# Designing a three-helix minibinder against a DUF3108 domain-containing protein

The target is a DUF3108 domain-containing protein from Alphaproteobacteria; the sequence used may be one domain of it. The binder is a 69-residue minibinder with three helices. Everything below about structure and binding is computed from modeled complexes of the two chains; nothing has been measured.

Target sequence: MMVDRRMFLSGMVAAGLAPGMANASGTHVWSFDVARNGSNIGRHDVAVNINGSKLVARTSIIFEIGFGPIVLYRYNHEIEENWLGNEIQTISAYTNRDGRETSLRLARDNNQFVGKLNDKQVQLPLHRPTAYWNMSLPGSQNLIETQDGQVFRLQWTSQDDMISYKGKRIPAKRWQSDGDLELTLLTTEKFGWSGMRFDFKDASFTYTARELGSFIKR

Starting binder sequence: QEEAEKALEEFFKSLSPEGKEELKELIEDIFDDIIFIIDDDDDGEFSEEEKEILSIIQFLFPLFWEDDE

Modelled complex:
Amino acid sequence: MMVDRRMFLSGMVAAGLAPGMANASGTHVWSFDVARNGSNIGRHDVAVNINGSKLVARTSIIFEIGFGPIVLYRYNHEIEENWLGNEIQTISAYTNRDGRETSLRLARDNNQFVGKLNDKQVQLPLHRPTAYWNMSLPGSQNLIETQDGQVFRLQWTSQDDMISYKGKRIPAKRWQSDGDLELTLLTTEKFGWSGMRFDFKDASFTYTARELGSFIKR
Amino acid sequence: QEEAEKALEEFFKSLSPEGKEELKELIEDIFDDIIFIIDDDDDGEFSEEEKEILSIIQFLFPLFWEDDE
């Protein structure tokens, strides 16, 4: 009887970790400097707050493209995602591109998103947003682009790679997407999203990490 | 105003030939973006920020043709 009691308590402690909840409660932060053709244009920052089954992800993107004293392009994009377990509940996004503003607000309604793009009612398929903190994103065949709710169809390949982070070389995986979104995404076991590169309108964009969060998959 | 335009012209003249070509390509890309966006907009109006950018581009474009002579 005493042996069963001691084994029972040990088993209960060991059973406290579940898949998808391995990440500790608290805040996980990614911060990237972004360069266009080698020149720094701004930042892409993400904070993921985890409290039990609830996850809130907040993204801020600020780009400014100029030449010497001249500013020729300003871009600001803000996203908030609310998750419960592995199920996205809401997406709120704001875009300001040279004074032209767009707002996207989506809420889960059964197996779809319902909400507004600016003042217009929309219904969209229930796909993950283009939010790179989420390690379920590489390999996904459908995403919702957060500026206007466009559905991106894409496919992925991957291969082994390495990154440099704070003076250390770290094993990574290099994902290449093709289709409606064409980018290179770098991921690591420890940090998840670890770098990114894409081309747009004949310019090359490169992400360099100042801070990396954790491998988080929803 | 006139002082801002003078400073902008002096900046342009300070650029190497490679710098001028890079600036030309950039302002052409930005101009095309602004025009593409307005074509998709139901209202068809430029923002105040877009108007400011277009004013700068309109001032700079003729300077490239002067260098071709």
């Amino acid at each position: 009887m005493m042996v069963d009691r001691r084994m029972f308590l040990s088993g209960m402690v060991a059973a406290g970790l579940a898949p998808g909840m391995a990440n500790a409660s608290g805040t996980h932060v990614w911060s990237f400097d972004v360069a266009r053709n080698g020149s720094n244009i701004g930042r892409h920052d993400v904070a993921v707050n985890i409290n039990g089954s609830k996850l809130v992800a907040r993204t801020s993107i600020i780009f400014e493209i100029g030449f010497g004293p001249i500013v020729l392009y300003r871009y600001n994009h803000e996203i908030e995602e609310n998750w419960l377990g592995n199920e996205i509940q809401t997406i709120s996004a704001y875009t300001n591109r040279d004074g032209r503003e767009t707002s996207l607000r989506l809420a889960r309604d059964n197996n779809q998103f319902v909400g507004k793009l600016n003042d217009k009612q929309v219904q969209l398929p229930l796909h993950r947003p283009t939010a790179y903190w989420n390690m379920s994103l590489p390999g996904s065949q459908n995403l919702i682009e957060t500026q206007d709710g466009q559905v991106f169809r894409l496919q992925w390949t991957s291969q082994d790679d390495m990154i440099s982070y704070k003076g250390k070389r770290i094993p990574a995986k290099r994902w290449q997407s093709d289709g409606d979104l064409e980018l290179t995404l770098l991921t690591t076991e420890k940090f998840g999203w670890s770098g990114m590169r894409f081309d747009f309108k004949d310019a090359s964009f490169t992400y360099t990490a100042r801070e990396l969060g954790s491998f988080i998959k929803r | 105003q006139e002082e801002a335009e003078k400073a902008l012209e002096e900046f342009f003249k300070s650029l190497s030939p490679e710098g001028k070509e890079e600036l030309k390509e950039l302002i052409e890309d930005i101009f095309d973006d602004i025009i593409f966006i307005i074509d998709d907009d139901d209202d068809g109006e430029f923002s105040e920020e877009e108007k400011e950018i277009l004013s700068i581009i309109q001032f700079l474009f003729p300077l490239f043709w002067e260098d071709d002579e």

The site on the target is a strand surface bordered by loops. Its center is greasy: Ile65, Phe67, Ile70, Val71, Leu72 and Tyr73, with Gly68 and Pro69 in a loop. Around it lie basic residues, Arg36, Arg74, Arg100 and Lys201, with acidic Asp98 and Asp202 close by. The starting binder covers the center with nonpolar side chains from all three helices and sets acidic residues against the basic rim. Each variant below is compared with the current lead, which at first is this starting design.

## 1. Phe11Met + Asp33Tyr

In helix 1, the binder's Phe11 covers the target's Phe67, Gly68, Pro69 and Ile70. In helix 2, Asp33 forms a salt bridge with the target's Lys201.

This variant is predicted to bind worse, so the lead stays. Met11 keeps Phe67 and Ile70 but loses the loop between them. Tyr33 lies against Tyr73, Phe200 and Lys201, and the binder's Asp29 gains a salt bridge with Arg36. A likely cost is the negative charge that position 33 no longer offers Lys201.

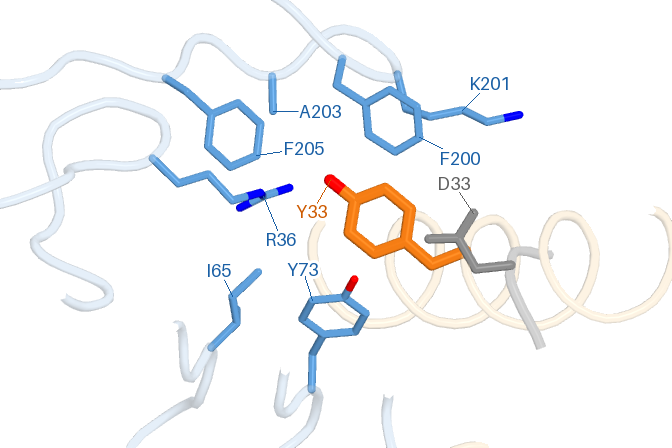
Asp33Tyr beside target residues Tyr73, Phe200 and Lys201, with the old side chain gray, the new one orange and the target blue. The close-ups each come from a single predicted structure, whose polar contacts are dashed; the discussion ignores those that don't recur across predictions.

## 2. Leu23Ser + Asp33Pro + Phe46Met + Glu50Asp

Leu23, in helix 2, rests on the target's Phe67, and Asp33 pairs with Lys201. Phe46, in the loop before helix 3, makes slight contact with Arg100, while Glu50 in helix 3 forms a salt bridge with it.

Binding is predicted to be impaired severely, and the lead is unchanged. The model does not place this variant reliably, so its contacts can't be read. Proline tends to disrupt helices, which makes Pro33 one plausible culprit among the four edits.

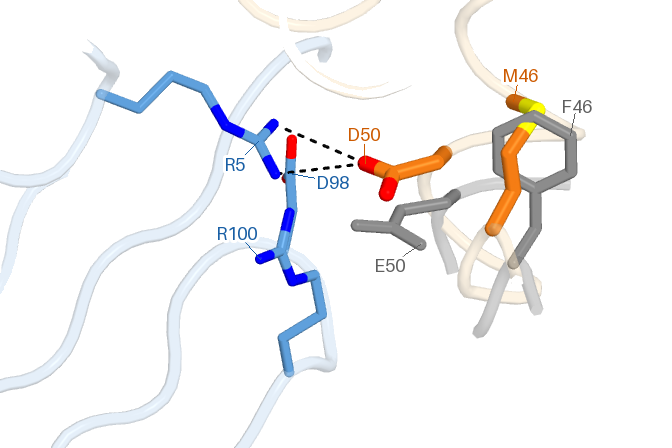
Glu50Asp and Phe46Met near target residues Asp98 and Arg100.

## 3. Phe11Glu + Ser47Thr

Phe11 still covers Phe67, Gly68, Pro69 and Ile70. Ser47, in the loop before helix 3, hydrogen-bonds through its side chain to the backbone of the target's Asp98 and touches Gly99.

The pair is predicted to improve binding, and both edits join the current lead. Glu11 keeps only Phe67 and Gly68, so its contacts don't explain a gain. Thr47 keeps the hydrogen bond and adds contact with Arg100, perhaps because it retains serine's hydroxyl and brings an extra methyl. Elsewhere, the binder's Leu8 gains Phe67, while Leu26 loses Phe67 and Leu72.

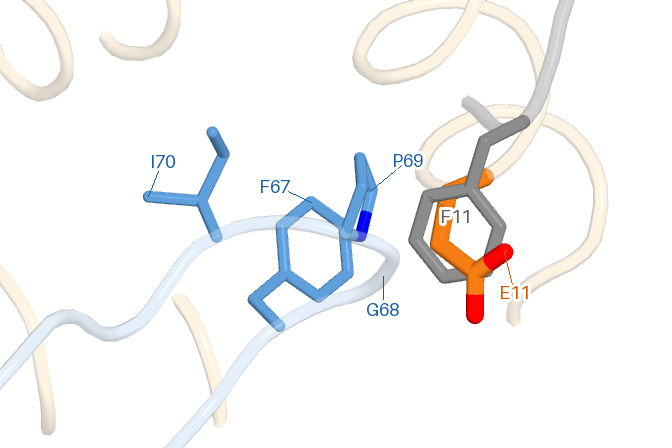
Phe11Glu beside the target's Phe67, Gly68, Pro69 and Ile70.

## 4. Ala7Arg + Glu11Asp + Ile56Phe + Leu60Met

Ala7 grazes the target's Pro69, and Glu11 touches Phe67 and Gly68. In helix 3, Ile56 sits on Ile70 and Leu60 on Phe67.

This combination is predicted to bind far worse; the lead stays. Arg7 finds no steady partner, and Asp11 keeps Phe67 but not Gly68. Met60 holds Phe67, while Phe56 spreads over Phe67, Ile70 and Leu72. The added contact does not bring a better prediction; the bulk of Phe56 may disturb its surroundings, as the binder's Ile53 loses Asp98.

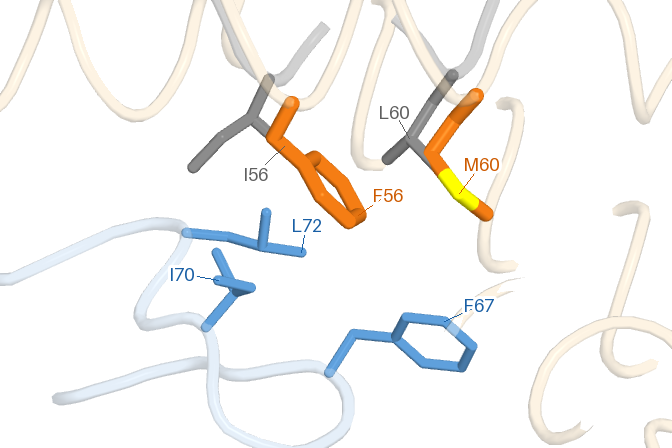
Ile56Phe and Leu60Met over target residues Phe67, Ile70 and Leu72.

## 5. Leu8Glu + Glu25Lys + Ile38Val + Leu60Ile

Leu8, in helix 1, lies on the target's Phe67 and Ile70. Glu25, in helix 2, sits near Asp202, a like charge. Ile38 touches Arg100 only lightly, and Leu60 rests on Phe67.

The prediction is much worse binding, with no dependable placement to inspect, and the lead holds. Swapping the like charge at position 25 does not rescue the set. Glu8 would put a charge against nonpolar Phe67 and Ile70, a probable penalty.

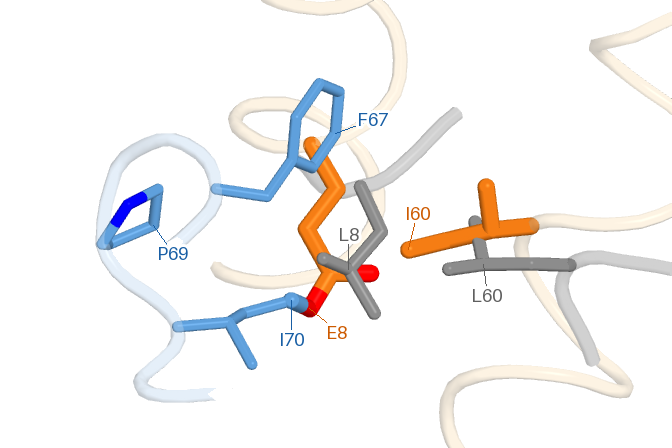
Leu8Glu and Leu60Ile near the target's Phe67, Pro69 and Ile70.

## 6. Ile37Asp + Glu49Thr + Glu50Gln + Ile56Asn

Ile37, at the end of helix 2, lies against the target's Arg100. In helix 3, Glu49 touches Asp98, Glu50 forms a salt bridge with Arg100, and Ile56 covers Ile70.

This variant is predicted to bind better, and all four edits enter the current lead. Asp37 now forms the salt bridge with Arg100, leaving Gln50 in light contact with Asp98 and Arg100. Thr49 still touches Asp98. Asn56 keeps Ile70 and adds a side-chain hydrogen bond to the backbone of Val71. The binder's Glu52 also gains a salt bridge with Arg74. Opposite charge at position 37 probably helps, though the edits are not separated.

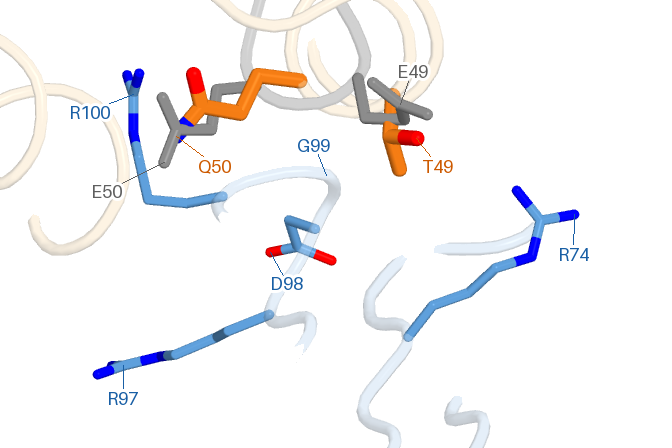
Glu49Thr and Glu50Gln near target residues Asp98, Gly99 and Arg100.

## 7. Leu26Phe + Ile53Leu

Leu26, in helix 2, lies along the target's Arg36. Ile53, in helix 3, touches Leu72 and Asp98.

Binding is predicted to be far worse, so neither edit is kept. Phe26 holds Arg36 and adds Ile65 and Leu72; Leu53 keeps both of its partners. The only listed loss is the binder's Leu60 leaving Ile70. These contacts don't account for so large a drop.

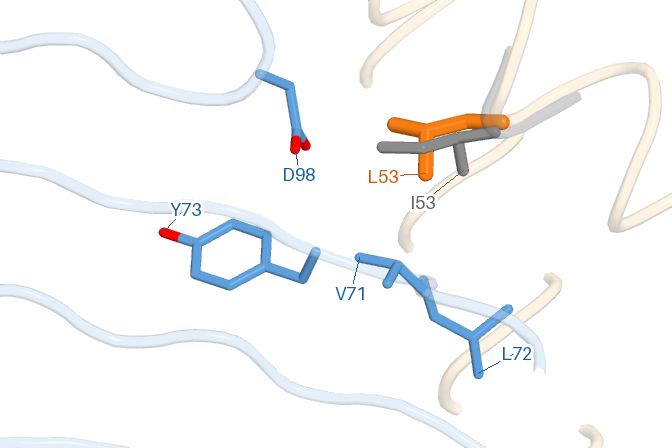
Ile53Leu beside the target's Leu72 and Asp98.

## 8. Leu23Val + Leu26Gln + Ile30Tyr + Thr47Ala

Three of these edits are in helix 2, where Leu23 rests on the target's Phe67, Leu26 on Arg36 and Ile30 on Leu72. Thr47 holds the backbone of Asp98 and touches Gly99 and Arg100.

The set is predicted to impair binding strongly, and the lead stays. No trustworthy arrangement emerges. Alanine has no hydroxyl, so the side-chain hydrogen bond from position 47 cannot form, which may be part of the loss.

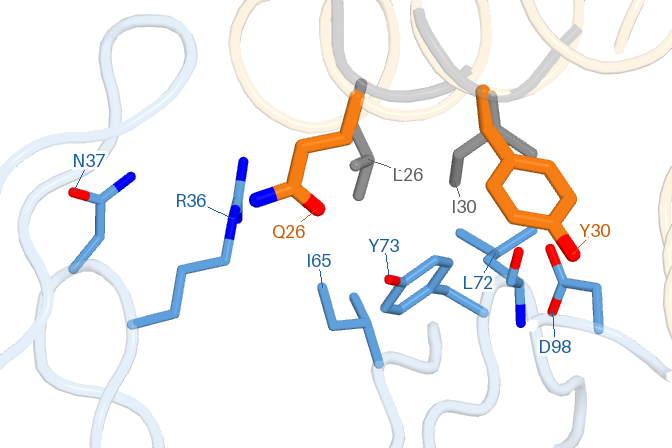
Ile30Tyr and Leu26Gln, laid onto the earlier design's pose, near the target's Arg36, Leu72 and Tyr73.

## 9. Ala4Asp + Leu23Val + Asp37Ser + Ile38Asn

Ala4, early in helix 1, brushes the target's Pro69, and Leu23 covers Phe67. Asp37 forms the salt bridge with Arg100, with Ile38 only lightly touching the same residue.

This one is predicted to bind worse, and the lead is retained. Asp4 makes fuller contact with Pro69, Val23 keeps Phe67, and Asn38 hydrogen-bonds to Arg100. Ser37, however, hardly meets Arg100, and the binder's Glu52 loses its salt bridge with Arg74. The missing charge at position 37 is a reasonable suspect.

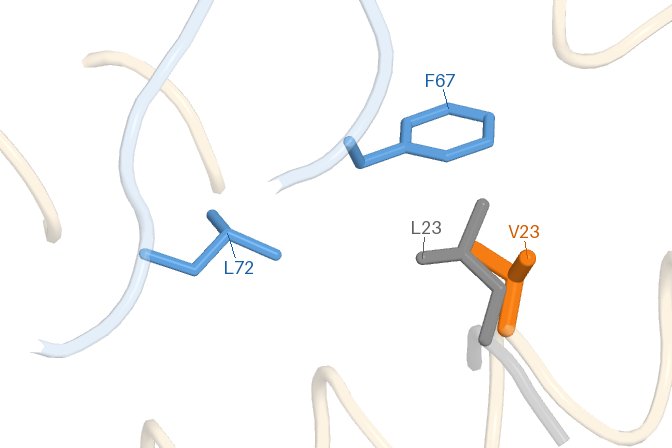
Leu23Val beside the target's Phe67 and Leu72.

## 10. Glu11Leu + Ile38Val + Gln50Met + Ile53Leu

Glu11 touches the target's Phe67 and Gly68, and Ile38 lightly meets Arg100. Gln50 sits near Asp98 and Arg100, while Ile53 contacts Leu72 and Asp98.

Much worse binding is predicted, and the lead does not change. The new contacts can't be resolved. Met50 would give up a polar group beside two charged residues, a possible contributor.

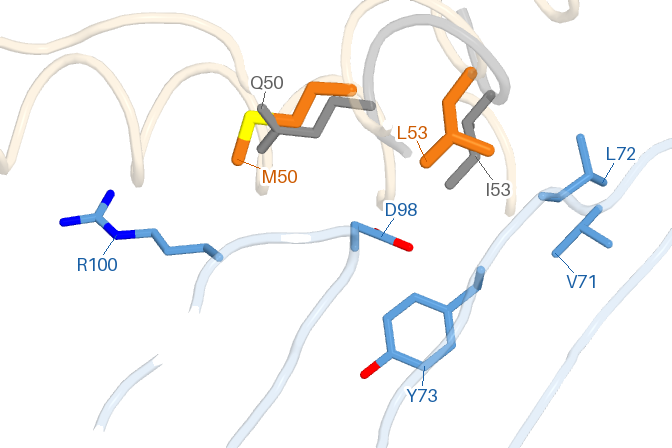
Ile53Leu and Gln50Met near target residues Leu72, Asp98 and Arg100.

## 11. Leu23Val + Asp33Ser

Leu23 rests on the target's Phe67; Asp33 forms the salt bridge with Lys201.

The pair is predicted to impair binding, and the lead remains. Val23 still reaches Phe67, but Ser33 makes only faint contact with Lys201. The binder's Leu26 and Ile27 gain Leu72, yet Glu52 loses Arg74 and Asn56 loses its hydrogen bond to Val71. Removing the charge opposite Lys201 likely contributes.

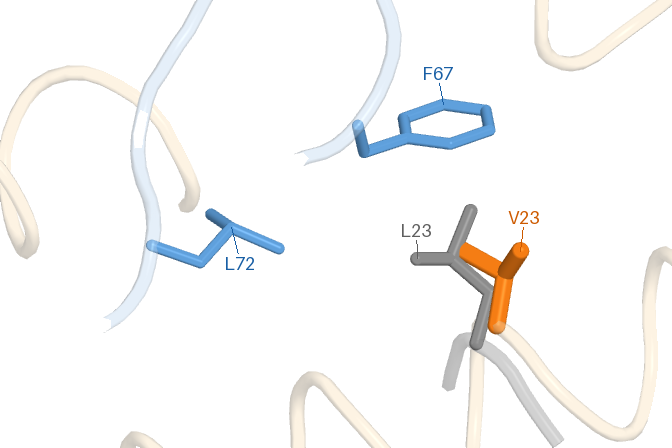
Leu23Val against the target's Phe67 and Leu72.

## 12. Glu11Phe + Asp43Val + Thr47Ser + Ile53Leu

Glu11 touches the target's Phe67 and Gly68. Asp43, in the loop before helix 3, has no lasting target contact. Thr47 holds the backbone of Asp98, and Ile53 meets Leu72 and Asp98.

A large loss of binding is predicted, and the lead stands. The interface can't be modeled with confidence. Two edits restore the starting residues at 11 and 47, so the result agrees with the earlier gain from replacing them together, without showing which matters.

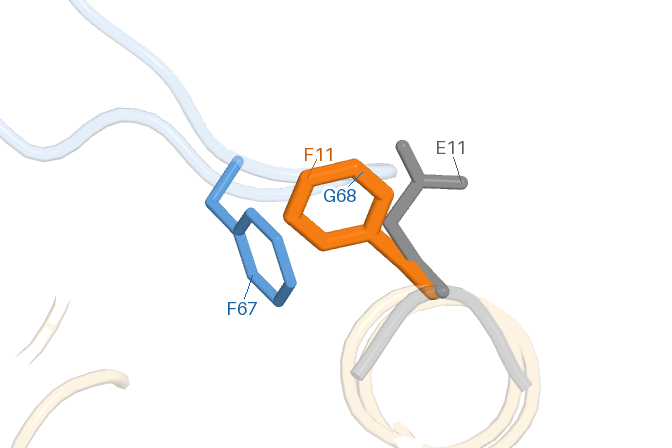
Glu11Phe, laid onto the earlier design's pose, near the target's Phe67 and Gly68.

## 13. Ala4Gln + Leu23Phe + Asp41Glu + Ile53Lys

Ala4 brushes the target's Pro69, and Leu23 covers Phe67. Asp41, in the loop after helix 2, forms a salt bridge with Arg100, and Ile53 touches Leu72 and Asp98.

The variant is predicted to bind far worse, leaving the lead in place. Its contacts remain unresolved. Lys53 would bring a charge to nonpolar Leu72, a likely burden.

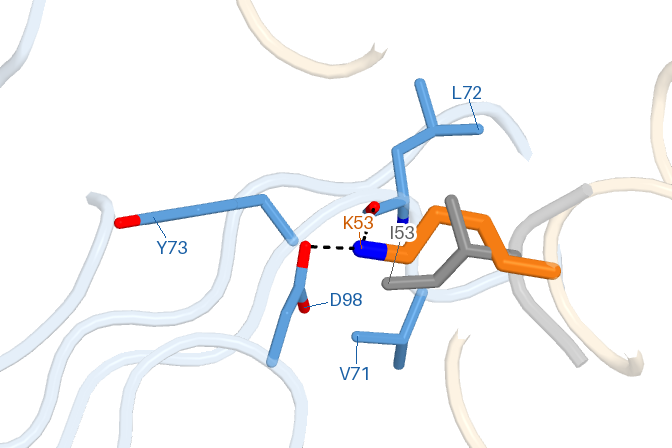
Ile53Lys near target residues Leu72 and Asp98.

## 14. Ala7Leu + Glu11Phe + Ile30Ala + Glu52Lys

Ala7 touches the target's Pro69, and Glu11 meets Phe67 and Gly68. Ile30 covers Leu72, and Glu52 forms a salt bridge with Arg74.

Binding is predicted to suffer badly, and the lead is kept. Again there is no reliable pose. Lys52 would face Arg74 with the same charge, which probably hurts.

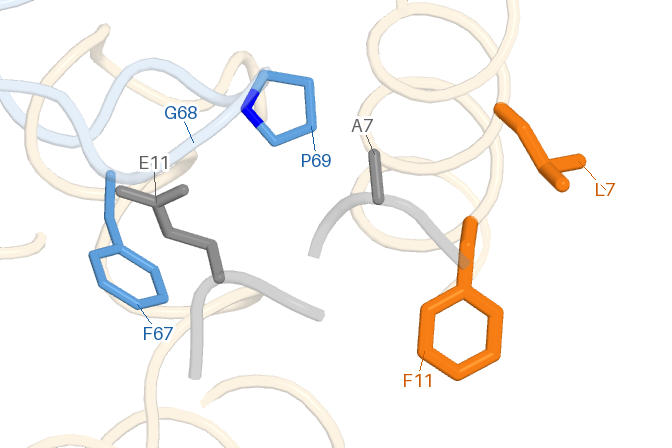
Glu11Phe and Ala7Leu, laid onto the earlier design's pose, near the target's Phe67, Gly68 and Pro69.

## 15. Leu23Gln + Ile53Pro

Leu23 rests on the target's Phe67, and Ile53 reaches Leu72 and Asp98.

This pair is predicted to bind far worse; the lead stays. Gln23 retains Phe67, while Pro53 keeps Asp98 but loses Leu72. The binder's Thr47 loses its hydrogen bond to Asp98, and Glu45 loses its backbone hydrogen bond to Arg100. Proline within helix 3 may well disturb this region.

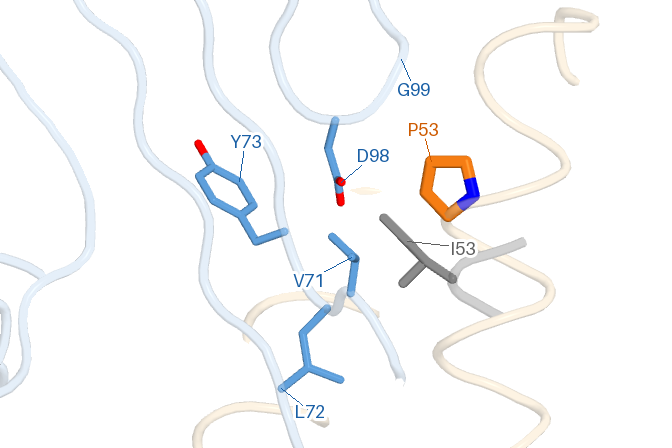
Ile53Pro beside the target's Leu72, Asp98 and Gly99.

## 16. Ala4Thr + Leu8Thr + Ile30Leu + Asp41Tyr

Ala4 brushes the target's Pro69, and Leu8 covers Phe67, Pro69 and Ile70. Ile30 sits on Leu72, and Asp41 forms a salt bridge with Arg100.

The variant is predicted to improve binding, and all four edits are carried forward. Thr4 now rests on Pro69, Thr8 keeps Phe67 and Ile70, and Leu30 adds Tyr73 to Leu72. Tyr41 gives up the salt bridge but stays against Arg100, where an aromatic ring can suit a flat, positively charged group. Asp37 still supplies the opposite charge.

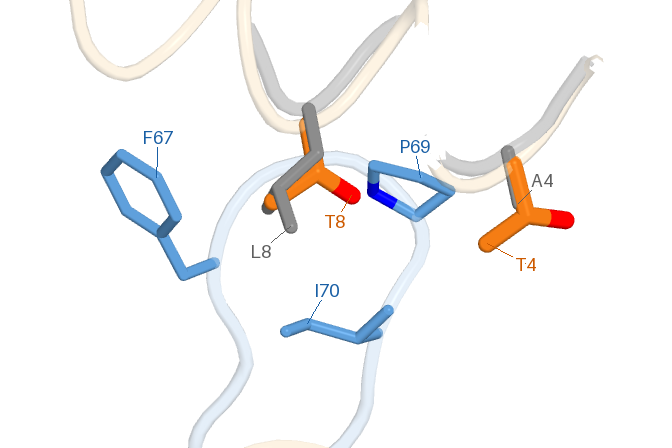
Leu8Thr and Ala4Thr beside the target's Phe67, Pro69 and Ile70.

## The final design

The last variant is the overall best, and is predicted to bind far better than the starting design. It carries Ala4Thr, Leu8Thr, Phe11Glu, Ile30Leu, Ile37Asp, Asp41Tyr, Ser47Thr, Glu49Thr, Glu50Gln and Ile56Asn.

Final binder sequence: QEETEKATEEEFKSLSPEGKEELKELIEDLFDDIIFDIDDYDDGEFTETQKEILSNIQFLFPLFWEDDE

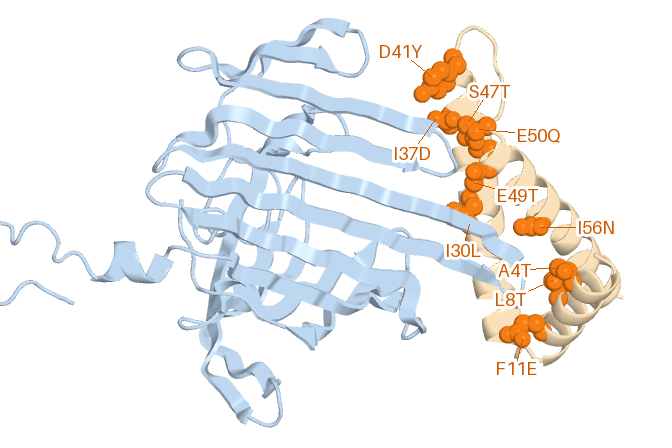
The whole final complex, target pale blue and binder pale orange, with side chains that differ from the start as orange spheres.

## What this target wants from a binder

The predictions favor a nonpolar core with polar edges. Leu23 on the target's Phe67 and Ile53 on Leu72 and Asp98 are best left alone: every set that changes either is predicted to bind worse, though always alongside other edits. Position 30 wants a mid-sized aliphatic residue, with leucine in the best design and tyrosine and alanine only in losing sets.

Helix 1 need not be uniformly greasy. Glutamate at 11 and threonine at 8 both arrive in improved sets, while glutamate at 8 does not.

At the basic rim, keep aspartate at 33 for Lys201 and at 37 for Arg100, and glutamate at 52 for Arg74. Position 41 can exchange its acid for tyrosine while 37 stays acidic. Near Asp98, threonine at 47 and glutamine at 50 look favorable, as does asparagine at 56 for the backbone of Val71.

Avoid proline inside the helices, positive charge facing Arg74, and bulk added simply to gain contact. Since no edit was tested alone, these remain leanings, and single changes to the final design would be the clearest way to test them.